Our target is grass carp reovirus (GCRV)-induced gene 2o: SEEIRWDMGYPGRVYTMFHGTHLTNAKTIIDKGFERSKDGLLGPGVYVSRNIEKAKCYPLNADKKDKVVFKLRVRAGKVKKIDCDNHPLQKSWHINGYDSAWVPPNSNISSIKSGREEDCVWDPKRISVVDPNPNHI

We start from this minibinder: MKLTEEDIKEYIDQFMELYKETGYDTEKYKEALKEQYGLTMSLSKAKEWAENPDAIEKFLKSLN

Predicted complex (target, then binder):
Amino acid sequence: SEEIRWDMGYPGRVYTMFHGTHLTNAKTIIDKGFERSKDGLLGPGVYVSRNIEKAKCYPLNADKKDKVVFKLRVRAGKVKKIDCDNHPLQKSWHINGYDSAWVPPNSNISSIKSGREEDCVWDPKRISVVDPNPNHI
Amino acid sequence: MKLTEEDIKEYIDQFMELYKETGYDTEKYKEALKEQYGLTMSLSKAKEWAENPDAIEKFLKSLN
């Protein structure tokens, strides 16, 4: 057969990304998987970073001993670039057919003072943890 | 979900770049398409895609 099958519609390219979080939340993620946030710069989703050094900063108010960084495989799907303040799809990319949103480095988004990349993934099922024992930093 | 002409062009570019990244090795290309994109196909089909981007376009348009 000349059949071609595409798992879960349009899985898109797989990226290596990172997620920094508190140790207690990391245990929940290991046990139950990721959960979509209720809001954020790019609306609801799972916030992930292509930059491990940005991920290591989170959560901002935790002691270093309580910070954990996951290394992830992310099926980004159809990606919407959000590269300016008040972008028309900044919080509505998902209902407009996109599976994730990406803020490129050095964007003109005033609420990202560092100018660093961000990604927001709507469906937690697109995210797999590479190492179930994430590094403490 | 429907693919626009721009979506189709972008996927074709990505799939051709993937072939280059494998060192133009069709067995590795088939494996990479599965691993990185979730696309399962025969080796024969992967060879066709590697040699003929129009086959990729035809497939992508058939999804609409």
């Amino acid at each position: 057969s000349e059949e071609i099958r595409w798992d879960m519609g349009y899985p898109g390219r797989v990226y290596t990304m990172f997620h920094g979080t508190h140790l207690t939340n990391a245990k929940t993620i290991i046990d139950k998987g990721f959960e979509r946030s209720k809001d954020g710069l790019l609306g609801p989703g799972v916030y992930v970073s292509r930059n491990i050094e940005k991920a290591k900063c989170y959560p901002l108010n935790a002691d270093k001993k309580d910070k954990v960084v996951f290394k992830l495989r992310v099926r980004a799907g159809k990606v919407k670039k959000i590269d300016c303040d008040n972008h028309p799809l900044q919080k509505s990319w998902h209902i407009n057919g996109y599976d994730s949103a990406w803020v490129p480095p050095n964007s003109n988004i005033s609420s990202i003072k560092s100018g660093r990349e961000e990604d927001c993934v709507w469906d937690p099922k697109r995210i797999s943890v590479v190492d179930p024992n994430p590094n403490h930093i | 979900m429907k693919l626009t002409e721009e979506d189709i062009k972008e996927y074709i570019d990505q799939f051709m770049e993937l072939y280059k990244e494998t060192g133009y090795d069709t067995e590795k290309y088939k494996e990479a398409l599965k691993e990185q994109y979730g696309l399962t196909m025969s080796l024969s089909k992967a060879k066709e895609w590697a040699e003929n981007p129009d086959a990729i376009e035809k497939f992508l348009k058939s999804l609409n």

Every structure and outcome here is a computer's prediction about the interface, not something measured in a lab.

The first round swaps a lysine in the binder's third helix for isoleucine, K45I. The modeled complex suggests binding about the same as the parent's, the parent being our best design so far. Neither version finds a reliable position on the target, so we have no contacts to compare, and we keep the starting design.

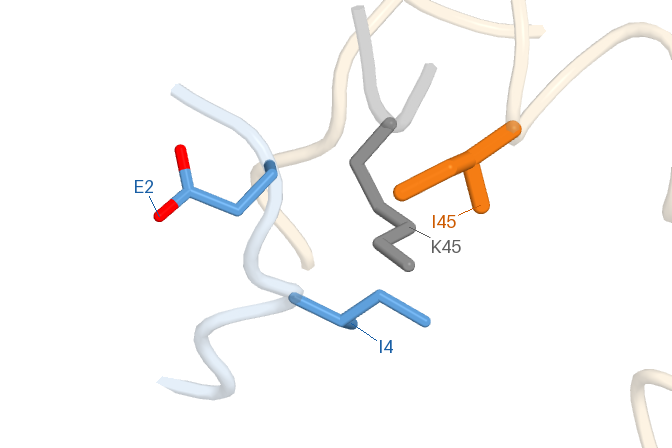
K45I is shown near target E2 and I4, with the old side chain gray, the new one orange and the target's residues blue. Dashes in these pictures mark polar contacts in a single prediction; a bond that most other predictions lack is treated as absent in the text.

Now look at Y11Q/Q36E/L60Y, in helices 1, 2 and 4. The predicted call is little change in binding. Where the parent has no settled contacts, binder Q11 hydrogen-bonds to target Y10, and binder Y60 rests against target Y10 and P11, hydrogen-bonding to the proline's backbone. Binder E36 forms a salt bridge with target R13 and a backbone hydrogen bond with V14. These contacts don't explain the lack of a gain, and the parent stays.

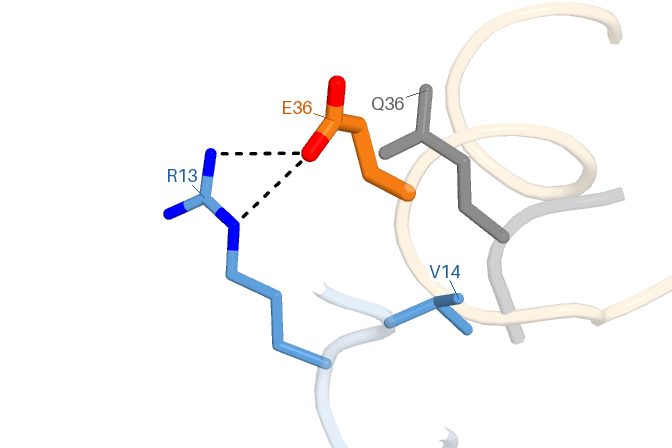
Q36E is shown with target R13 and V14.

Put simply, E35D, in helix 2, is predicted to leave the binder sticking much as before. The acid is a carbon shorter, the binder's placement remains uncertain, and we drop the swap.

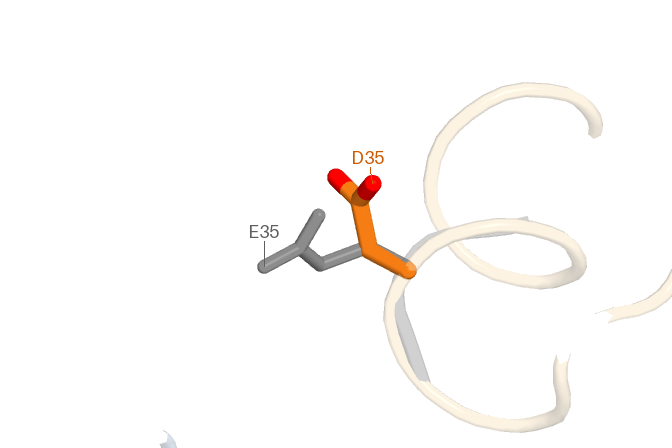
E35D is shown with the old binder laid onto the new pose and no target residue near enough to draw.

Basically, E35Q pushes predicted binding nowhere. This keeps the side chain's length and removes its charge, but still no convincing complex appears, so E35 stays.

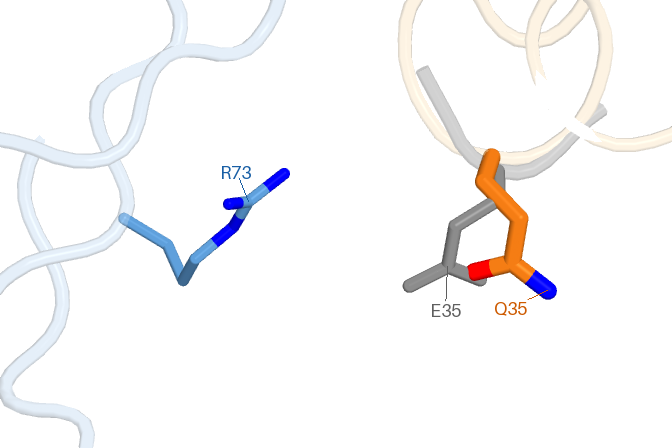
E35Q is shown with target R73.

For L39M, in the loop after helix 2, the model suggests about the same binding as the parent. Trading branched leucine for flexible methionine leaves the docking unresolved, and we continue from the starting design.

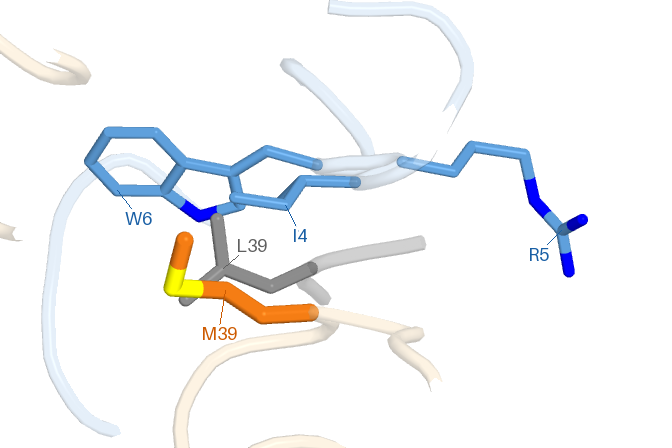
L39M is shown with target I4, R5 and W6.

Next we look at Q36D, in helix 2. The prediction is greatly enhanced binding, and this becomes the parent. With glutamine the binder has no dependable placement. With aspartate it docks, and D36 lies against target R13, forms salt bridges with R13 and R73, and pairs its backbone with that of V14. A negative charge between these arginines plausibly anchors the complex. Charge may not be everything, since glutamate here reaches R13 without a gain, although that variant carries other swaps too.

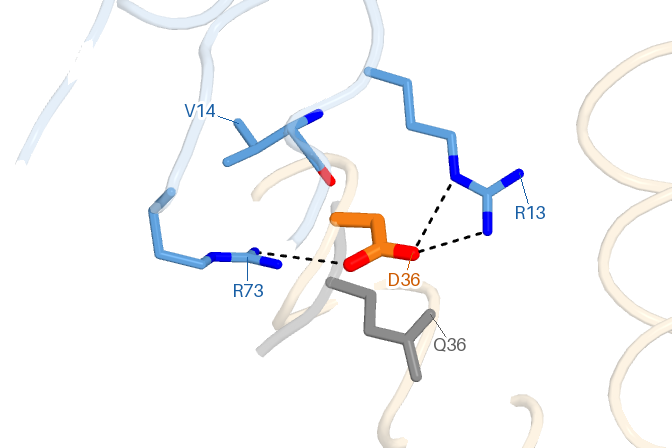
Q36D is shown with target R13, V14 and R73.

Put simply, Y37F/L39Y/M41Q, spanning helix 2 and the following loop, is predicted to make the binder stick far less tightly. Binder residue 37 keeps touching target R13 and adds G12, but loses its backbone hydrogen bond to W6. Binder residue 39 moves from target W6 to I4, while Q41 gives up the hold methionine has on I4. Binder G38 and T40 also lose their backbone bonds to target D7 and R5. The loop seems to slip out of alignment, though we can't blame any one swap. We keep the parent.

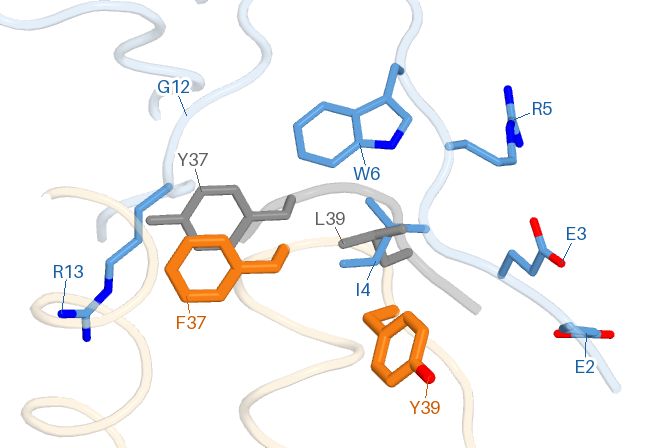
Y37F and L39Y are shown with target E2 through W6, G12 and R13.

Basically, S42N, in the same loop, leaves predicted binding about where it is. Serine only grazes target S1 and E2, and asparagine only grazes E2, so probably neither contributes much. Serine stays.

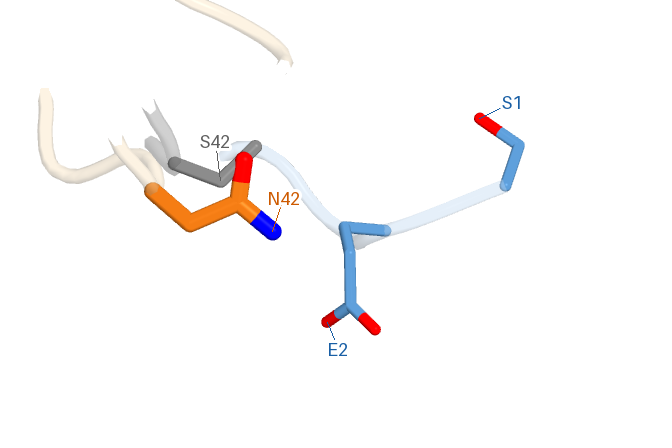
S42N is shown with target S1 and E2.

Modeling suggests that L18W/E35A/Y37H, in helices 1 and 2, loosens binding greatly. In the parent, binder L18 brushes target R13, the backbone of binder E35 bonds to target R73, and binder Y37 contacts target W6 and R13. The variant has no reliable placement at all. Bulky tryptophan might crowd the arginine, or histidine might cover it poorly, but this round can't separate those ideas. We discard all three.

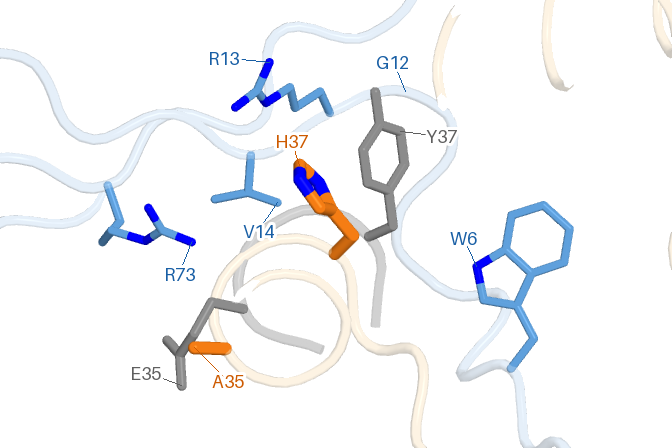
Y37H and E35A are laid onto the parent's pose, beside target W6, G12, R13, V14 and R73.

Look now at M41K, in the loop. The predicted call is sharply reduced binding. Methionine sits against target I4, and with lysine the binder no longer docks convincingly. The side chains are similar in length, so the likely trouble is a charge on a greasy contact. That also fits polar glutamine failing to hold I4 earlier. We keep M41.

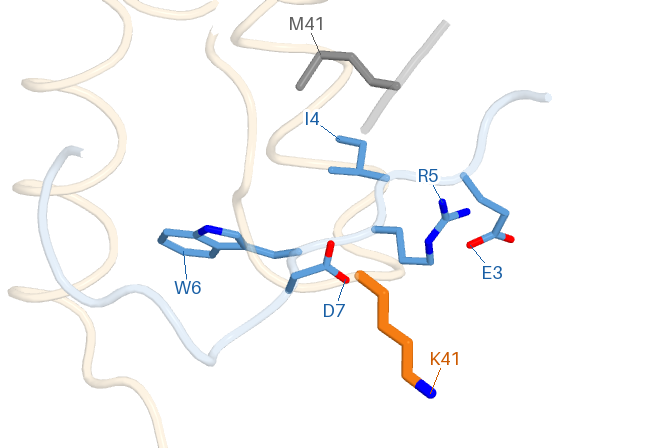
M41K is laid onto the parent's pose, beside target E3 through D7.

Put simply, L18A/Y37F/L39Y is predicted to make the binder stick far more tightly, and it becomes the parent. In helix 1, A18 only brushes target R13, as leucine does. Binder F37 keeps the backbone bond to target W6 and covers G12 as well as R13. Binder Y39 spans target I4 and W6, where leucine reaches only W6. Elsewhere, binder M1 and L3 settle against target P11, and binder E6 gains a salt bridge with target K78, while binder Y11, F59 and L60 leave target W6.

Notice that these same aromatic swaps fare badly alongside M41Q. Their broader coverage may pay off only when M41 holds the loop in place, or when a small residue at 18 leaves room. No variant tells us which.

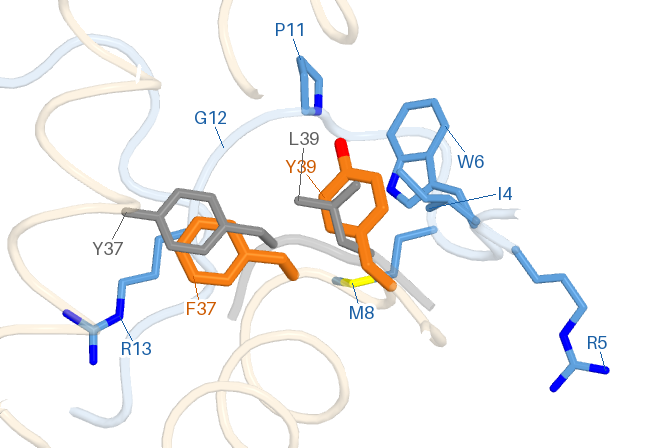
Y37F and L39Y are shown with target I4, R5, W6, M8, P11, G12 and R13.

Basically, E17R, in helix 1, pushes predicted binding steeply downward. The binder's glutamate forms salt bridges with target R13 and R50, and both touches and hydrogen-bonds to Y15. Arginine retains only a glancing contact with Y15. Reversing the charge removes the bridges and probably repels the target's arginines, so E17 stays.

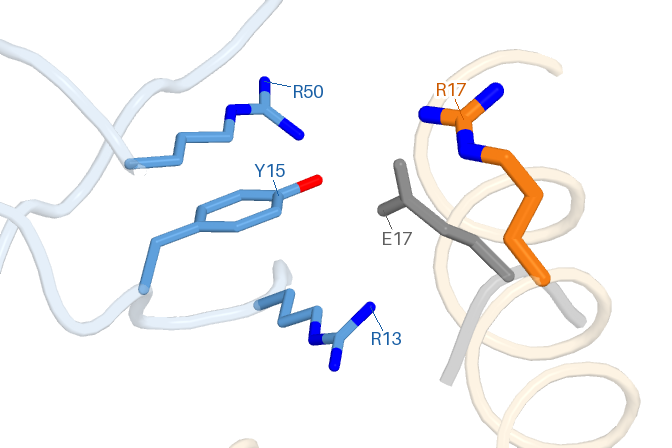
E17R is shown with target R13, Y15 and R50.

The model suggests that E17I/Y39W/M41E leaves binding much looser than the parent's, and no trustworthy complex emerges. Isoleucine can't replace the salt bridges to target R13 and R50, tryptophan may fit over I4 and W6 less well than tyrosine, and glutamate puts a charge where methionine meets I4. Any of these could contribute, and none goes forward.

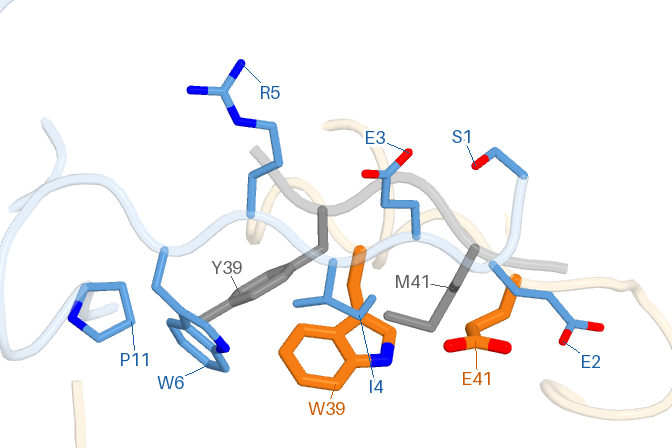
Y39W and M41E are shown with target S1 through W6 and P11.

Now consider E21S/D36E/Y39F. The prediction is much weaker binding, with the binder's position again uncertain. In helix 1, serine removes an acid that pairs with target R13. Glutamate lengthens the acid between target R13 and R73, and phenylalanine takes the hydroxyl off the ring lying on target I4 and W6. Aspartate's shorter reach may suit binder position 36, but we never see glutamate there as a lone swap. The parent stands.

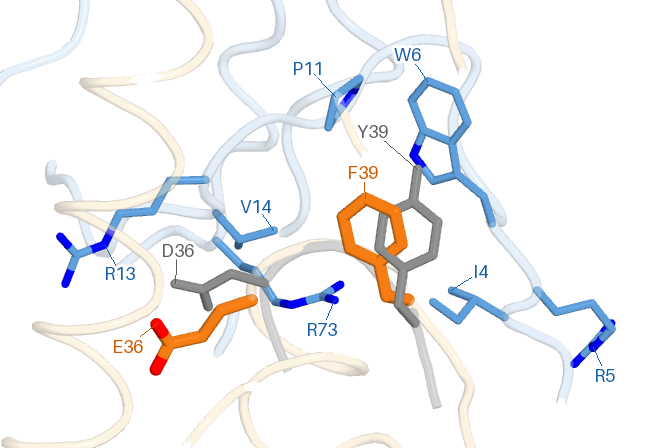
D36E and Y39F are shown with target I4, R5, W6, P11, R13, V14 and R73.

Put simply, F37M, in helix 2, is expected to make the binder stick far less tightly. Phenylalanine lies over target G12 and R13 while its backbone bonds to W6, and with methionine the docking becomes unreliable. Both are hydrophobic, so shape probably matters. Tyrosine and phenylalanine each support a docked complex, whereas the variants with methionine or the smaller, more polar histidine don't. We keep F37.

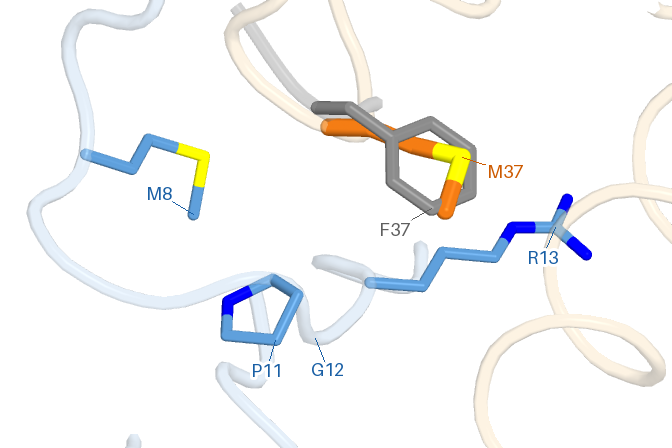
F37M is shown with target M8, P11, G12 and R13.

Basically, F59L, in helix 4, sends predicted binding a long way down. Phenylalanine reaches target I4, but the smaller leucine makes no lasting contact. Far along the chain, binder E10 loses its contacts with target K78 and V79, including a hydrogen bond to the V79 backbone. Binder L3 gains target Y10 and binder D7 forms a salt bridge with target K78, apparently without making up the loss. The ring may help position the whole bundle, and it stays.

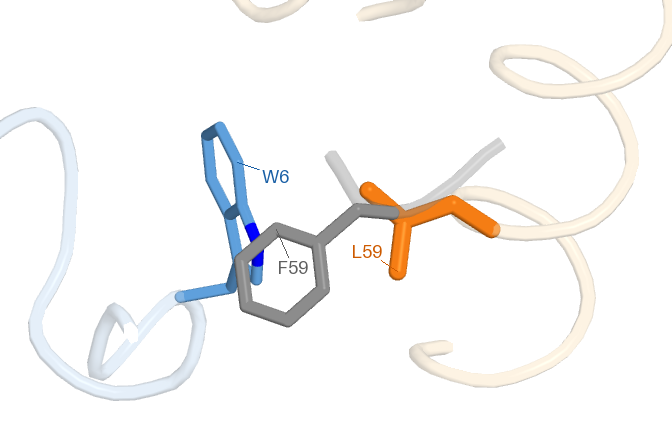
F59L is shown near target W6, with the old binder laid onto the new pose.

For F15L/Y39A/S42I, in helix 1 and the loop, modeling suggests far looser binding, and the binder has no settled placement. In the parent, binder F15 just skims target P11, and binder S42 skims target S1 and E2. That makes losing the Y39 ring from target I4 and W6 the natural suspect, but the other swaps could disturb the binder's own fold. We keep the parent.

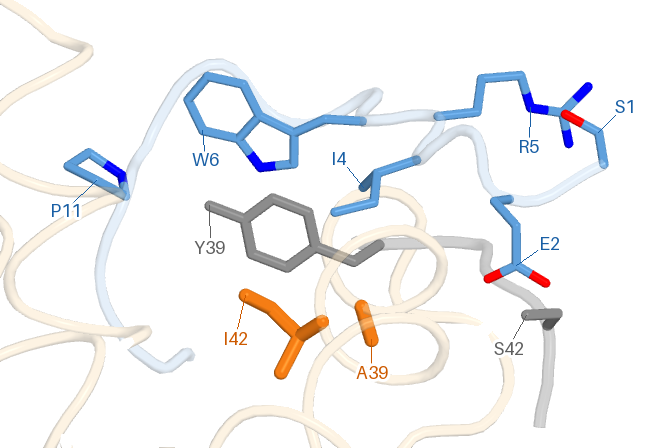
Y39A and S42I are laid onto the parent's pose, beside target S1, E2, I4, R5, W6 and P11.

So the best design overall carries L18A/Q36D/Y37F/L39Y. It has a confidently modeled interface and is predicted to bind far better than the start.

Here is its sequence: MKLTEEDIKEYIDQFMEAYKETGYDTEKYKEALKEDFGYTMSLSKAKEWAENPDAIEKFLKSLN

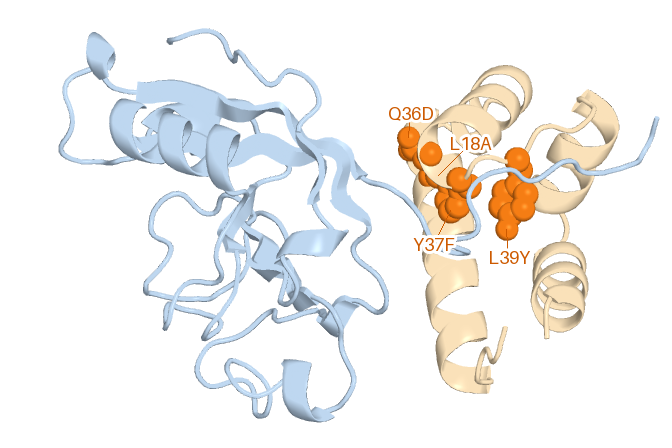
The whole final complex is shown with the target pale blue, the binder pale orange and the side chains that differ from the start as orange spheres.

What does this target want from a binder? First, the predictions favor acids facing its arginines. Binder D36 bridges target R13 and R73, and binder E17 bridges target R13 and R50, with single swaps supporting both. Binder E21 also pairs with R13, though its own contribution is untested.

Second, they favor hydrophobic cover for target I4, W6 and G12. On the binder, that means a six-membered aromatic ring at 37, methionine at 41 and phenylalanine at 59. The best combination joins F37 with Y39 and a small alanine at 18, and those share the credit. Alongside these side chains, the backbones of binder D36, G38 and T40 pair with target V14, D7 and R5, an alignment that looks worth preserving. At the edges, binder M1 and L3 cover target P11, while binder E6 and E10 meet target K78.

Binder position 42 accepts serine or asparagine about equally. What the predictions advise against is a positive charge at binder position 17, a charged or polar residue at 41, and giving up the rings at 37, 59 and, less certainly, 39.